# Substitutions in a minibinder against ribonuclease H

The target is ribonuclease H: MTAPLTIYTDGSYDPVGISGSWAFVVFETGQQLHAARGMEIGLTNNSFEVMAVTKALLWLDAHAPGRTTVLWTDSVHVVEGCHRHRKIWRTNGWKRINPNSRVRKRQIPDEALWRSLDSLLLRNPNVEIEWCKGHSGIAGNDLADALARTRKLKPARSVMSVDPCDPDLSET

The starting binder: SEVDAIQELLRLHALAIPANREILRDAIESGWPGDAAEARDIVRQAKAIVRELRRELREALRRQ

Here is the predicted structure of the unmutated complex.
């Protein structure tokens, strides 16, 4: 069996520009294996938090399928969505269930991201999504936060041993 | 153009304000005061930006 992975994700939102960033960092036995980030137009911080997890899971699915993995986020929205809400949404046709609304079901925010994330988690059952407190000195969370907030840096090339077959999502 | 750029930002903020108000409502209902405070501040900032963009639009239209 290969060593387990640890992934940290974070999102950053700019309400002035109606845009934000997502980032994730992958560790194997304390060594940084990979890091990536991107910027996009978006309306809410929650969108970028969900996007960061989805991007990390896309990388996992492509480069380390089946690996035992813990993925850390400081987003309660992500944790509740991954642990509880996605199952409910899936069985309810991907519509929000509002206990006070009997007239119609409401579309969930970021439905396309959540459908993709759900599919990736179903395909990768050895991934656990866990919550960590943001800005509390957890080095991996701090690194993902810094990457998500950096607007001008090129994606970082991994500075530790990496899979030789890894696509270059980082740079020197 | 300057006018087009200002109008696009106004359209984006018009979409963002109700989206973040919904997050504020959900955070209050769920008992997440930190998330509620953040969403409230985002809405406050967006409203201030809309006021400034409207002023800038008036000035840009006068320069046409």
């Amino acid at each position: 069996m290969t060593a387990p992975l640890t992934i940290y994700t974070d999102g950053s939102y700019d309400p002035v520009g109606i845009s934000g960033s997502w980032a994730f960092v992958v560790f194997e036995t304390g060594q940084q294996l990979h890091a990536a980030r991107g910027m996009e137009i978006g309306l809410t911080n929650n969108s970028f938090e969900v996007m960061a997890v989805t991007k990390a899971l896309l990388w996992l699915d492509a480069h380390a399928p089946g690996r035992t993995t813990v993925l850390w986020t400081d987003s309660v929205h992500v944790v509740e969505g991954c642990h509880r809400h996605r199952k409910i949404w899936r069985t309810n046709g991907w519509k929000r269930i509002n206990p006070n609304s009997r007239v119609r079901k409401r579309q969930i925010p970021d439905e396309a991201l959540w459908r993709s994330l759900d599919s990736l988690l179903l395909r990768n059952p050895n991934v656990e999504i866990e919550w960590c407190k943001g800005h509390s000195g957890i080095a991996g969370n701090d690194l993902a936060d810094a990457l998500a907030r950096t607007r001008k840096l090129k994606p970082a090339r991994s500075v530790m041993s990496v899979d030789p077959c890894d696509p270059d999502l980082s740079e020197t | 153009s300057e006018v087009d750029a200002i109008q696009e930002l106004l359209r984006l903020h018009a979409l963002a304000i109700p989206a973040n108000r919904e997050i504020l409502r959900d955070a209050i209902e769920s008992g997440w005061p930190g998330d509620a405070a953040e969403a409230r501040d985002i809405v406050r900032q967006a409203k201030a930006i809309v006021r400034e963009l409207r002023r800038e639009l008036r000035e840009a239209l006068r320069r046409q």

All structures and outcomes come from computational modelling of the interface, and none is confirmed by experiment.

## Leu12Met/Ile42Thr

In the binder's first helix, Leu12 rests on target Ile18; in its second, Ile42 lies against target Tyr13 and Pro15. Replacing both greatly reduces predicted binding, so the starting design remains the lead. The variant cannot be placed reliably. Disturbed hydrophobic packing is a plausible cause, though either substitution could be responsible.

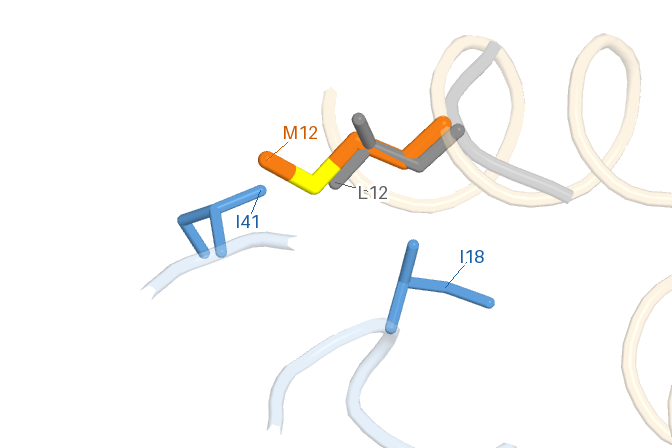
Leu12Met overlaid on the earlier pose, with the old side chain gray, the new one orange, and target Ile18 and Ile41 blue. These views use one predicted model apiece and draw its polar contacts as dashes; the discussion ignores those that don't recur across predictions.

## Glu38Arg/Ile49Lys

Both substitutions put positive charge on the second helix, where Glu38 grazes target Asn45 and Ile49 contacts target Val16. The calculation strongly disfavors the pair and finds no convincing binding arrangement. Either the charge reversal or the loss of a hydrophobic side chain might explain this.

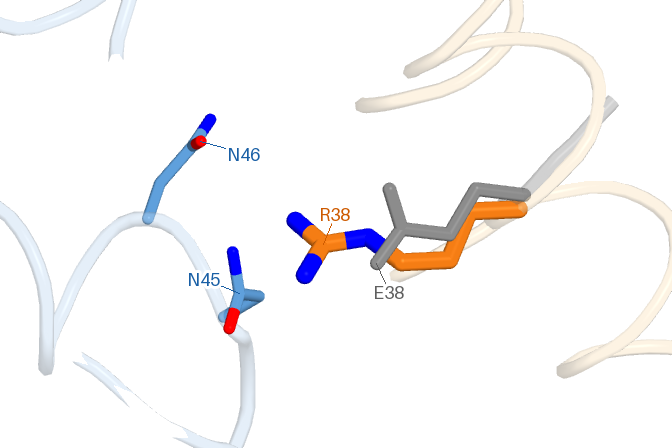
Glu38Arg overlaid on the earlier pose, with target Asn45 and Asn46.

## Ala46Gln

Ala46, on the binder's second helix, makes no lasting contact with the target. Glutamine brings a large predicted gain, and this variant becomes the current lead.

Gln46 hydrogen bonds to target Tyr13 and the backbone of Pro15, and also packs against that proline. Its longer, polar side chain probably reaches partners that alanine cannot. Elsewhere, binder Ala16 meets target Ile18 and binder Asn20 bonds to Tyr13, while binder His13 loses its packing on target Val16 and binder Asp26 its salt bridge to target Arg96.

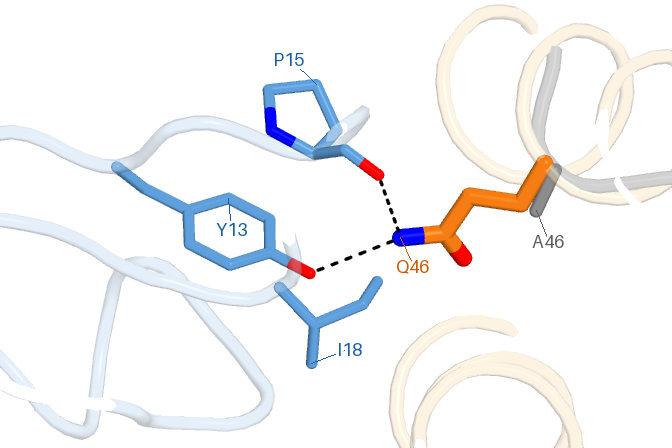
Ala46Gln with target Tyr13, Pro15 and Ile18, the old binder overlaid on the new pose.

## Ala16Val/Ile49Tyr

Two binder side chains grow: Ala16, on the first helix against target Ile18 and Leu43, and Ile49, against target Val16. The predicted effect is strongly negative. No dependable pose emerges, perhaps because at least one site lacks room for the added bulk.

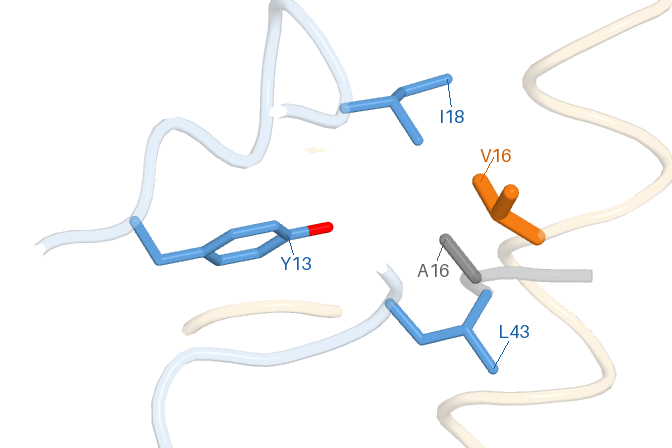
Ala16Val with target Tyr13, Ile18 and Leu43.

## Ile49Lys

Lysine now replaces Ile49, the partner of target Val16, with no accompanying change. This is predicted to weaken binding substantially. Lys49 still touches Val16, but the binder shifts position, suggesting that a flexible, charged side chain suits this nonpolar spot poorly.

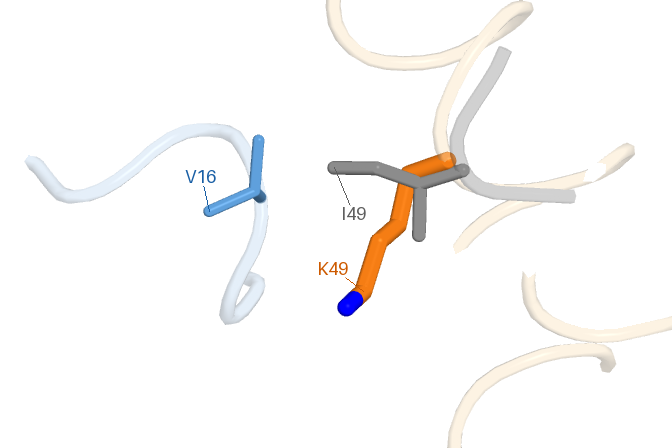
Ile49Lys beside target Val16.

## Ala5Glu

Ala5 sits early in the binder's first helix, without a consistent target partner. Predicted binding is essentially unchanged by glutamate, which is not kept. Glu5 finds no partner either, which likely explains the indifference.

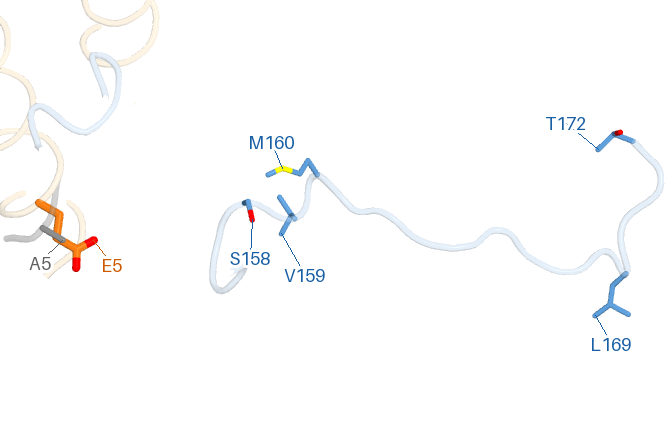
Ala5Glu with target Ser158, Val159, Met160, Leu169 and Thr172.

## Ala16Phe

An aromatic ring is added to binder Ala16, whose methyl group touches target Ile18 and Leu43. The result is a large predicted loss, with no trustworthy pose. Although phenylalanine is hydrophobic like these neighbors, it is probably too big for the space.

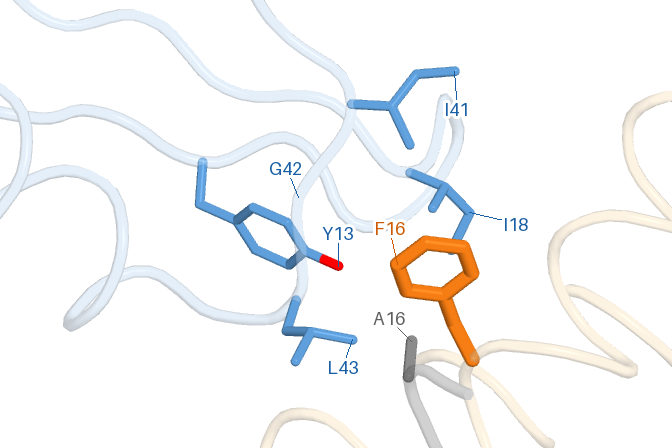
Ala16Phe among target Tyr13, Ile18, Ile41, Gly42 and Leu43.

## Glu2Arg

This substitution reverses a charge near the binder's amino terminus, where Glu2 has no stable target contact. Predicted binding is sharply reduced, and the binder's placement becomes uncertain. The contacts do not explain why.

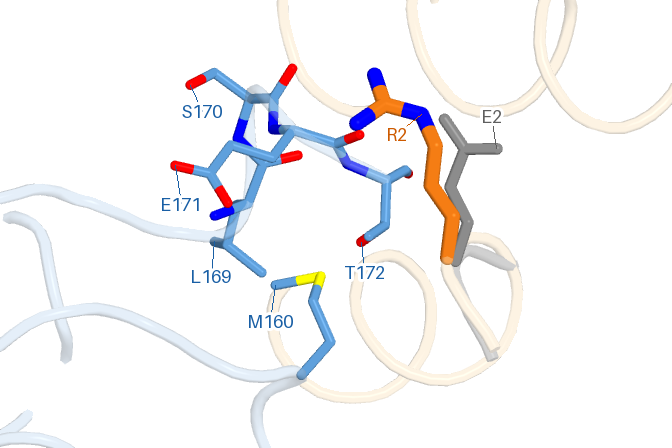
Glu2Arg overlaid on the earlier pose, with target Met160 and Leu169 through Thr172.

## Gln45Phe

Gln45, on the binder's second helix, only brushes target Pro15 and Val16. Phenylalanine is disfavored by the calculation. The ring settles against Val16, but binder Ile42 loses its contact with Pro15, so the new packing may come at the expense of a more useful fit.

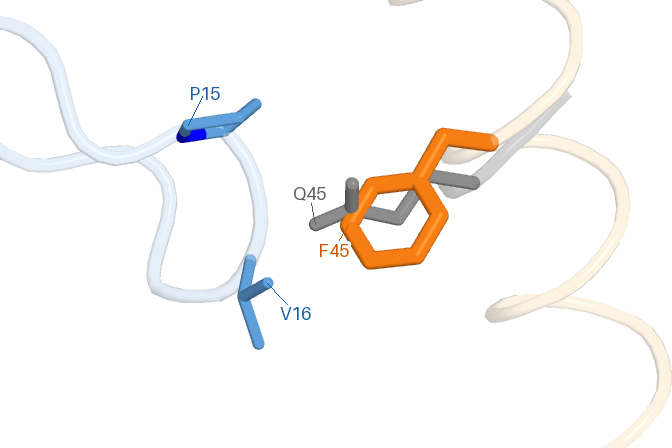
Gln45Phe beside target Pro15 and Val16.

## Ile23Asn/Ser30Glu

On the binder's first helix, Ile23 leans on target Thr44, while Ser30 has no regular partner. Predicted binding improves, and both substitutions join Gln46 in the current lead.

Asn23 hydrogen bonds to Thr44 and packs against both it and target Asn46. Glu30 forms a salt bridge with target Arg84, though it also approaches the negative charge of target Glu80. As the pose shifts, binder Asp26 regains target Arg96, the binder's loop residue Trp32 meets target His77, and binder Asn20 trades its bond to target Tyr13 for packing on Thr44. Better polar pairing is a likely reason, but neither substitution can be credited alone.

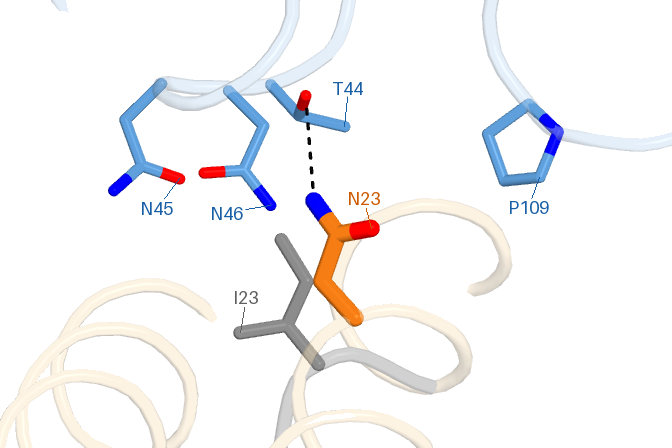
Ile23Asn with target Thr44, Asn45, Asn46 and Pro109.

## Asp35Asn

Asparagine removes the charge of Asp35, which skims target His77 from the binder's second helix. The predicted effect is neutral, and the lead stands. Asn35 stays just as peripheral, so its charge seems unimportant, although binder Gln45 picks up packing on target Pro15.

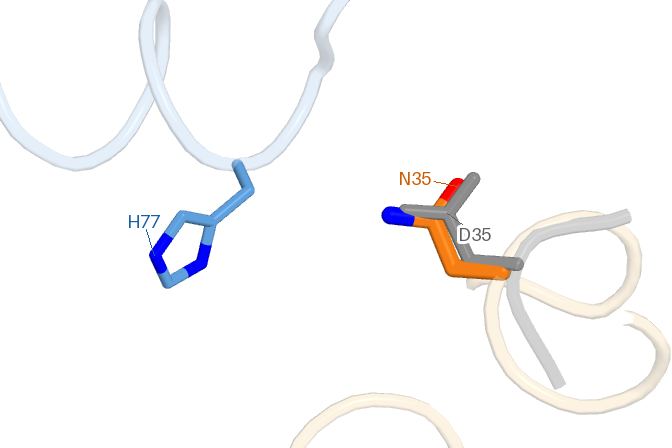
Asp35Asn beside target His77.

## Ile49Val

Binder Ile49, against target Val16, is shortened by one carbon. Predicted binding stays about level, and isoleucine is retained. Val49 preserves the contact, and binder Leu12 gains one with target Ile41. A smaller branched hydrophobic residue apparently suffices here.

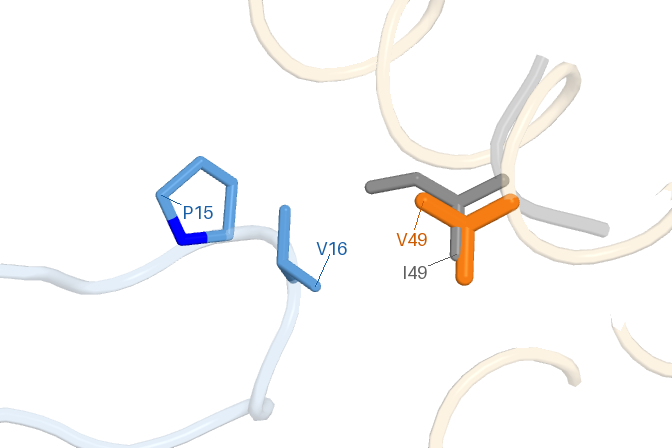
Ile49Val with target Pro15 and Val16.

## Glu22Gln/Ile42Tyr

Glu22, on the binder's first helix, forms salt bridges with target Arg96, Arg104 and Arg106, while binder Ile42 contacts target Tyr13, Pro15 and Asn45. The calculation shows no clear preference, so neither substitution is kept.

Gln22 merely rests against Arg96, and Tyr42 keeps isoleucine's partners. Binder Asn23 loses target Asn46, and binder Glu38 loses a hydrogen bond to Asn45. The salt bridges may contribute little, or tyrosine may offset their loss.

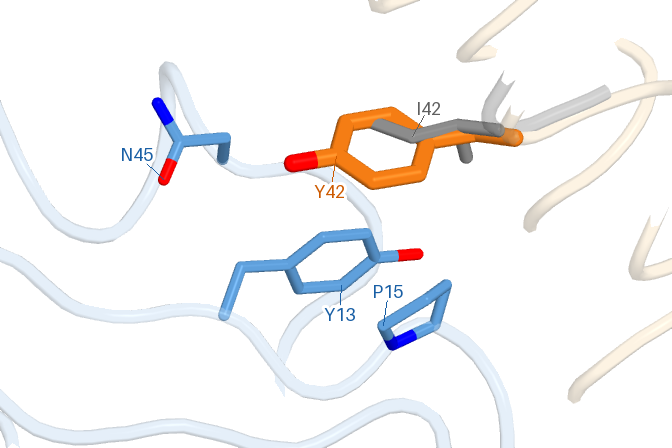
Ile42Tyr with target Tyr13, Pro15 and Asn45.

## Asp26Lys

Lysine reverses the charge of binder Asp26, which pairs with target Arg96 and Arg104 from the first helix. Predicted binding is about the same, and aspartate stays. Lys26 hydrogen bonds to target His85, binder Glu30 is no longer near target Glu80, and binder Arg25 approaches the like-charged Arg96. These gains and costs may roughly cancel.

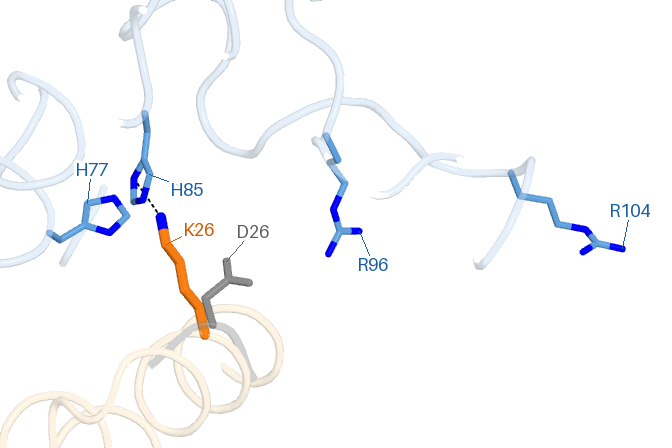
Asp26Lys with target His77, His85, Arg96 and Arg104.

## Glu38Ser/Gln46Arg

Both binder residues make hydrogen bonds: Glu38 to target Asn45, and Gln46 to target Tyr13 and the Pro15 backbone. Replacing them produces a large predicted loss and leaves no reliable pose. Arginine may fit glutamine's site poorly, but the shorter serine could also contribute.

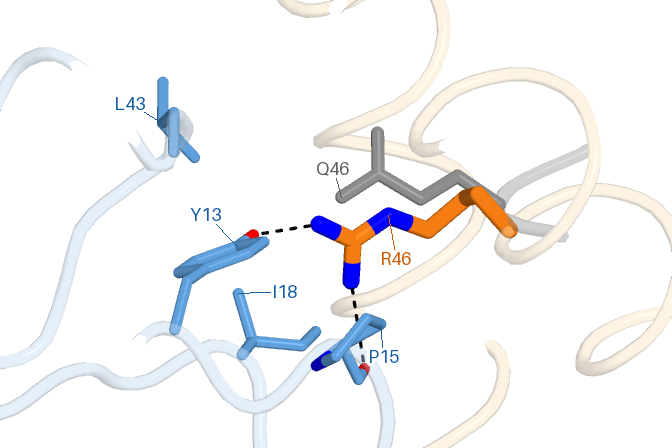
Gln46Arg with target Tyr13, Pro15, Ile18 and Leu43.

## Asn23Phe

Binder Asn23 hydrogen bonds to target Thr44 and nestles against it and Asn46. Phenylalanine is heavily disfavored by the calculation. It retains only the Asn46 contact, while binder Ala16 loses target Leu43 and binder Ile42 loses target Asn45. The ring cannot supply the hydrogen bond, and its bulk probably disturbs the surrounding fit.

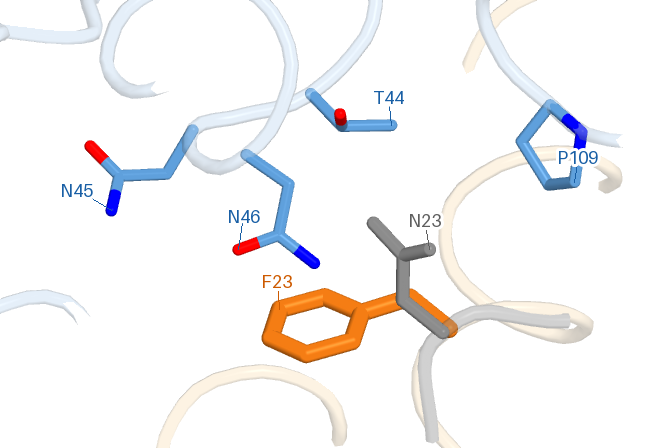
Asn23Phe with target Thr44, Asn45, Asn46 and Pro109.

## Leu12Glu

Glutamate replaces binder Leu12, which lies against target Ile18. Predicted binding drops steeply, and the complex can no longer be modelled with confidence. The likely cost is placing a carboxylate, which prefers water, against a hydrophobic surface.

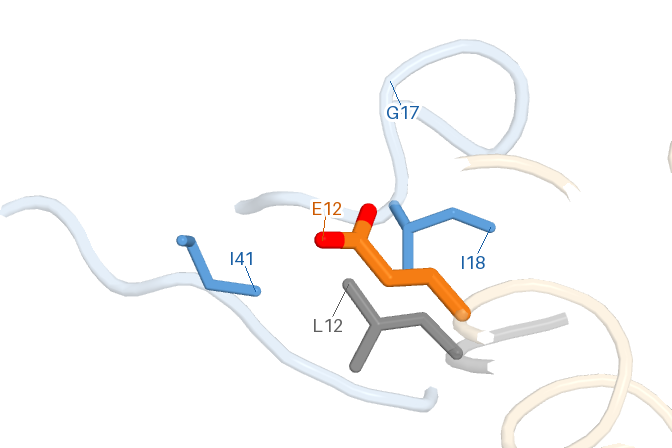
Leu12Glu with target Gly17, Ile18 and Ile41.

## Leu15Ala/Asp26Glu

On the binder's first helix, Leu15 touches target Leu43, and Asp26 pairs with target Arg96 and Arg104. The predicted effect of replacing both is negative. Ala15 still reaches Leu43, while Glu26 exchanges the salt bridges for a hydrogen bond to target His77. Since lysine at position 26 loses those bridges without penalty, thinner packing at position 15 is a plausible, though unisolated, cause.

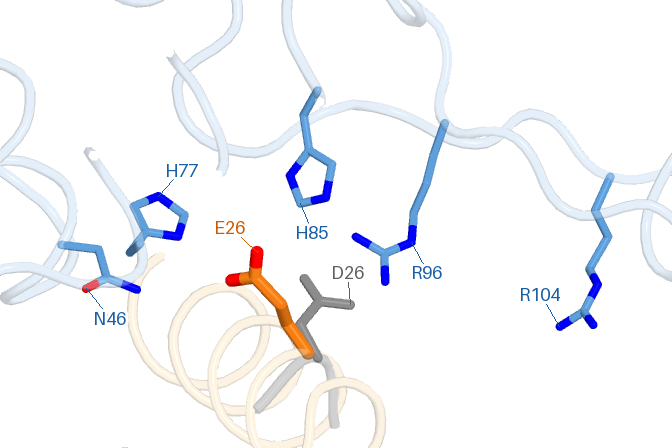
Asp26Glu with target Asn46, His77, His85, Arg96 and Arg104.

## The final design

The best design carries Ile23Asn/Ser30Glu/Ala46Gln, and its predicted binding is greatly improved over the start: SEVDAIQELLRLHALAIPANRENLRDAIEEGWPGDAAEARDIVRQQKAIVRELRRELREALRRQ

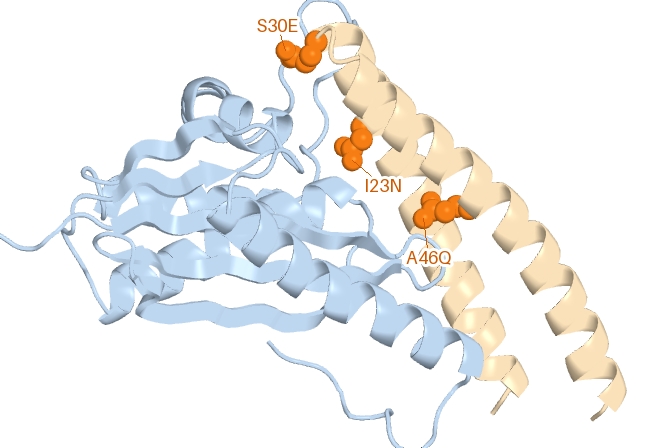
The final complex, with the target pale blue, the binder pale orange and the side chains of Ile23Asn/Ser30Glu/Ala46Gln as orange spheres.

## What this target wants from a binder

The predictions favor closely fitted hydrophobic contacts. Binder Leu12, Leu15 and Ala16 cover target Ile18 and Leu43, with a nonpolar residue preferred at position 12 and a small one at 16. Position 49 accepts isoleucine or valine against target Val16. Binder Ile42 covers target Tyr13 and Pro15, and tyrosine is tolerated there, at least alongside Glu22Gln.

They also favor well-placed polar groups. The clearest case is binder Gln46, bonding to target Tyr13 and the Pro15 backbone. Binder Asn23 and Glu30, facing target Thr44 and Arg84, are favored as a pair. The salt bridges from binder positions 22 and 26 appear more negotiable.

The calculations argue against glutamate at binder position 12, lysine at 49, and phenylalanine at 16, 23 or 45, as well as arginine at 2 for unclear reasons. Overall, they favor keeping charge off the hydrophobic patches and bulky rings out of close-fitting sites.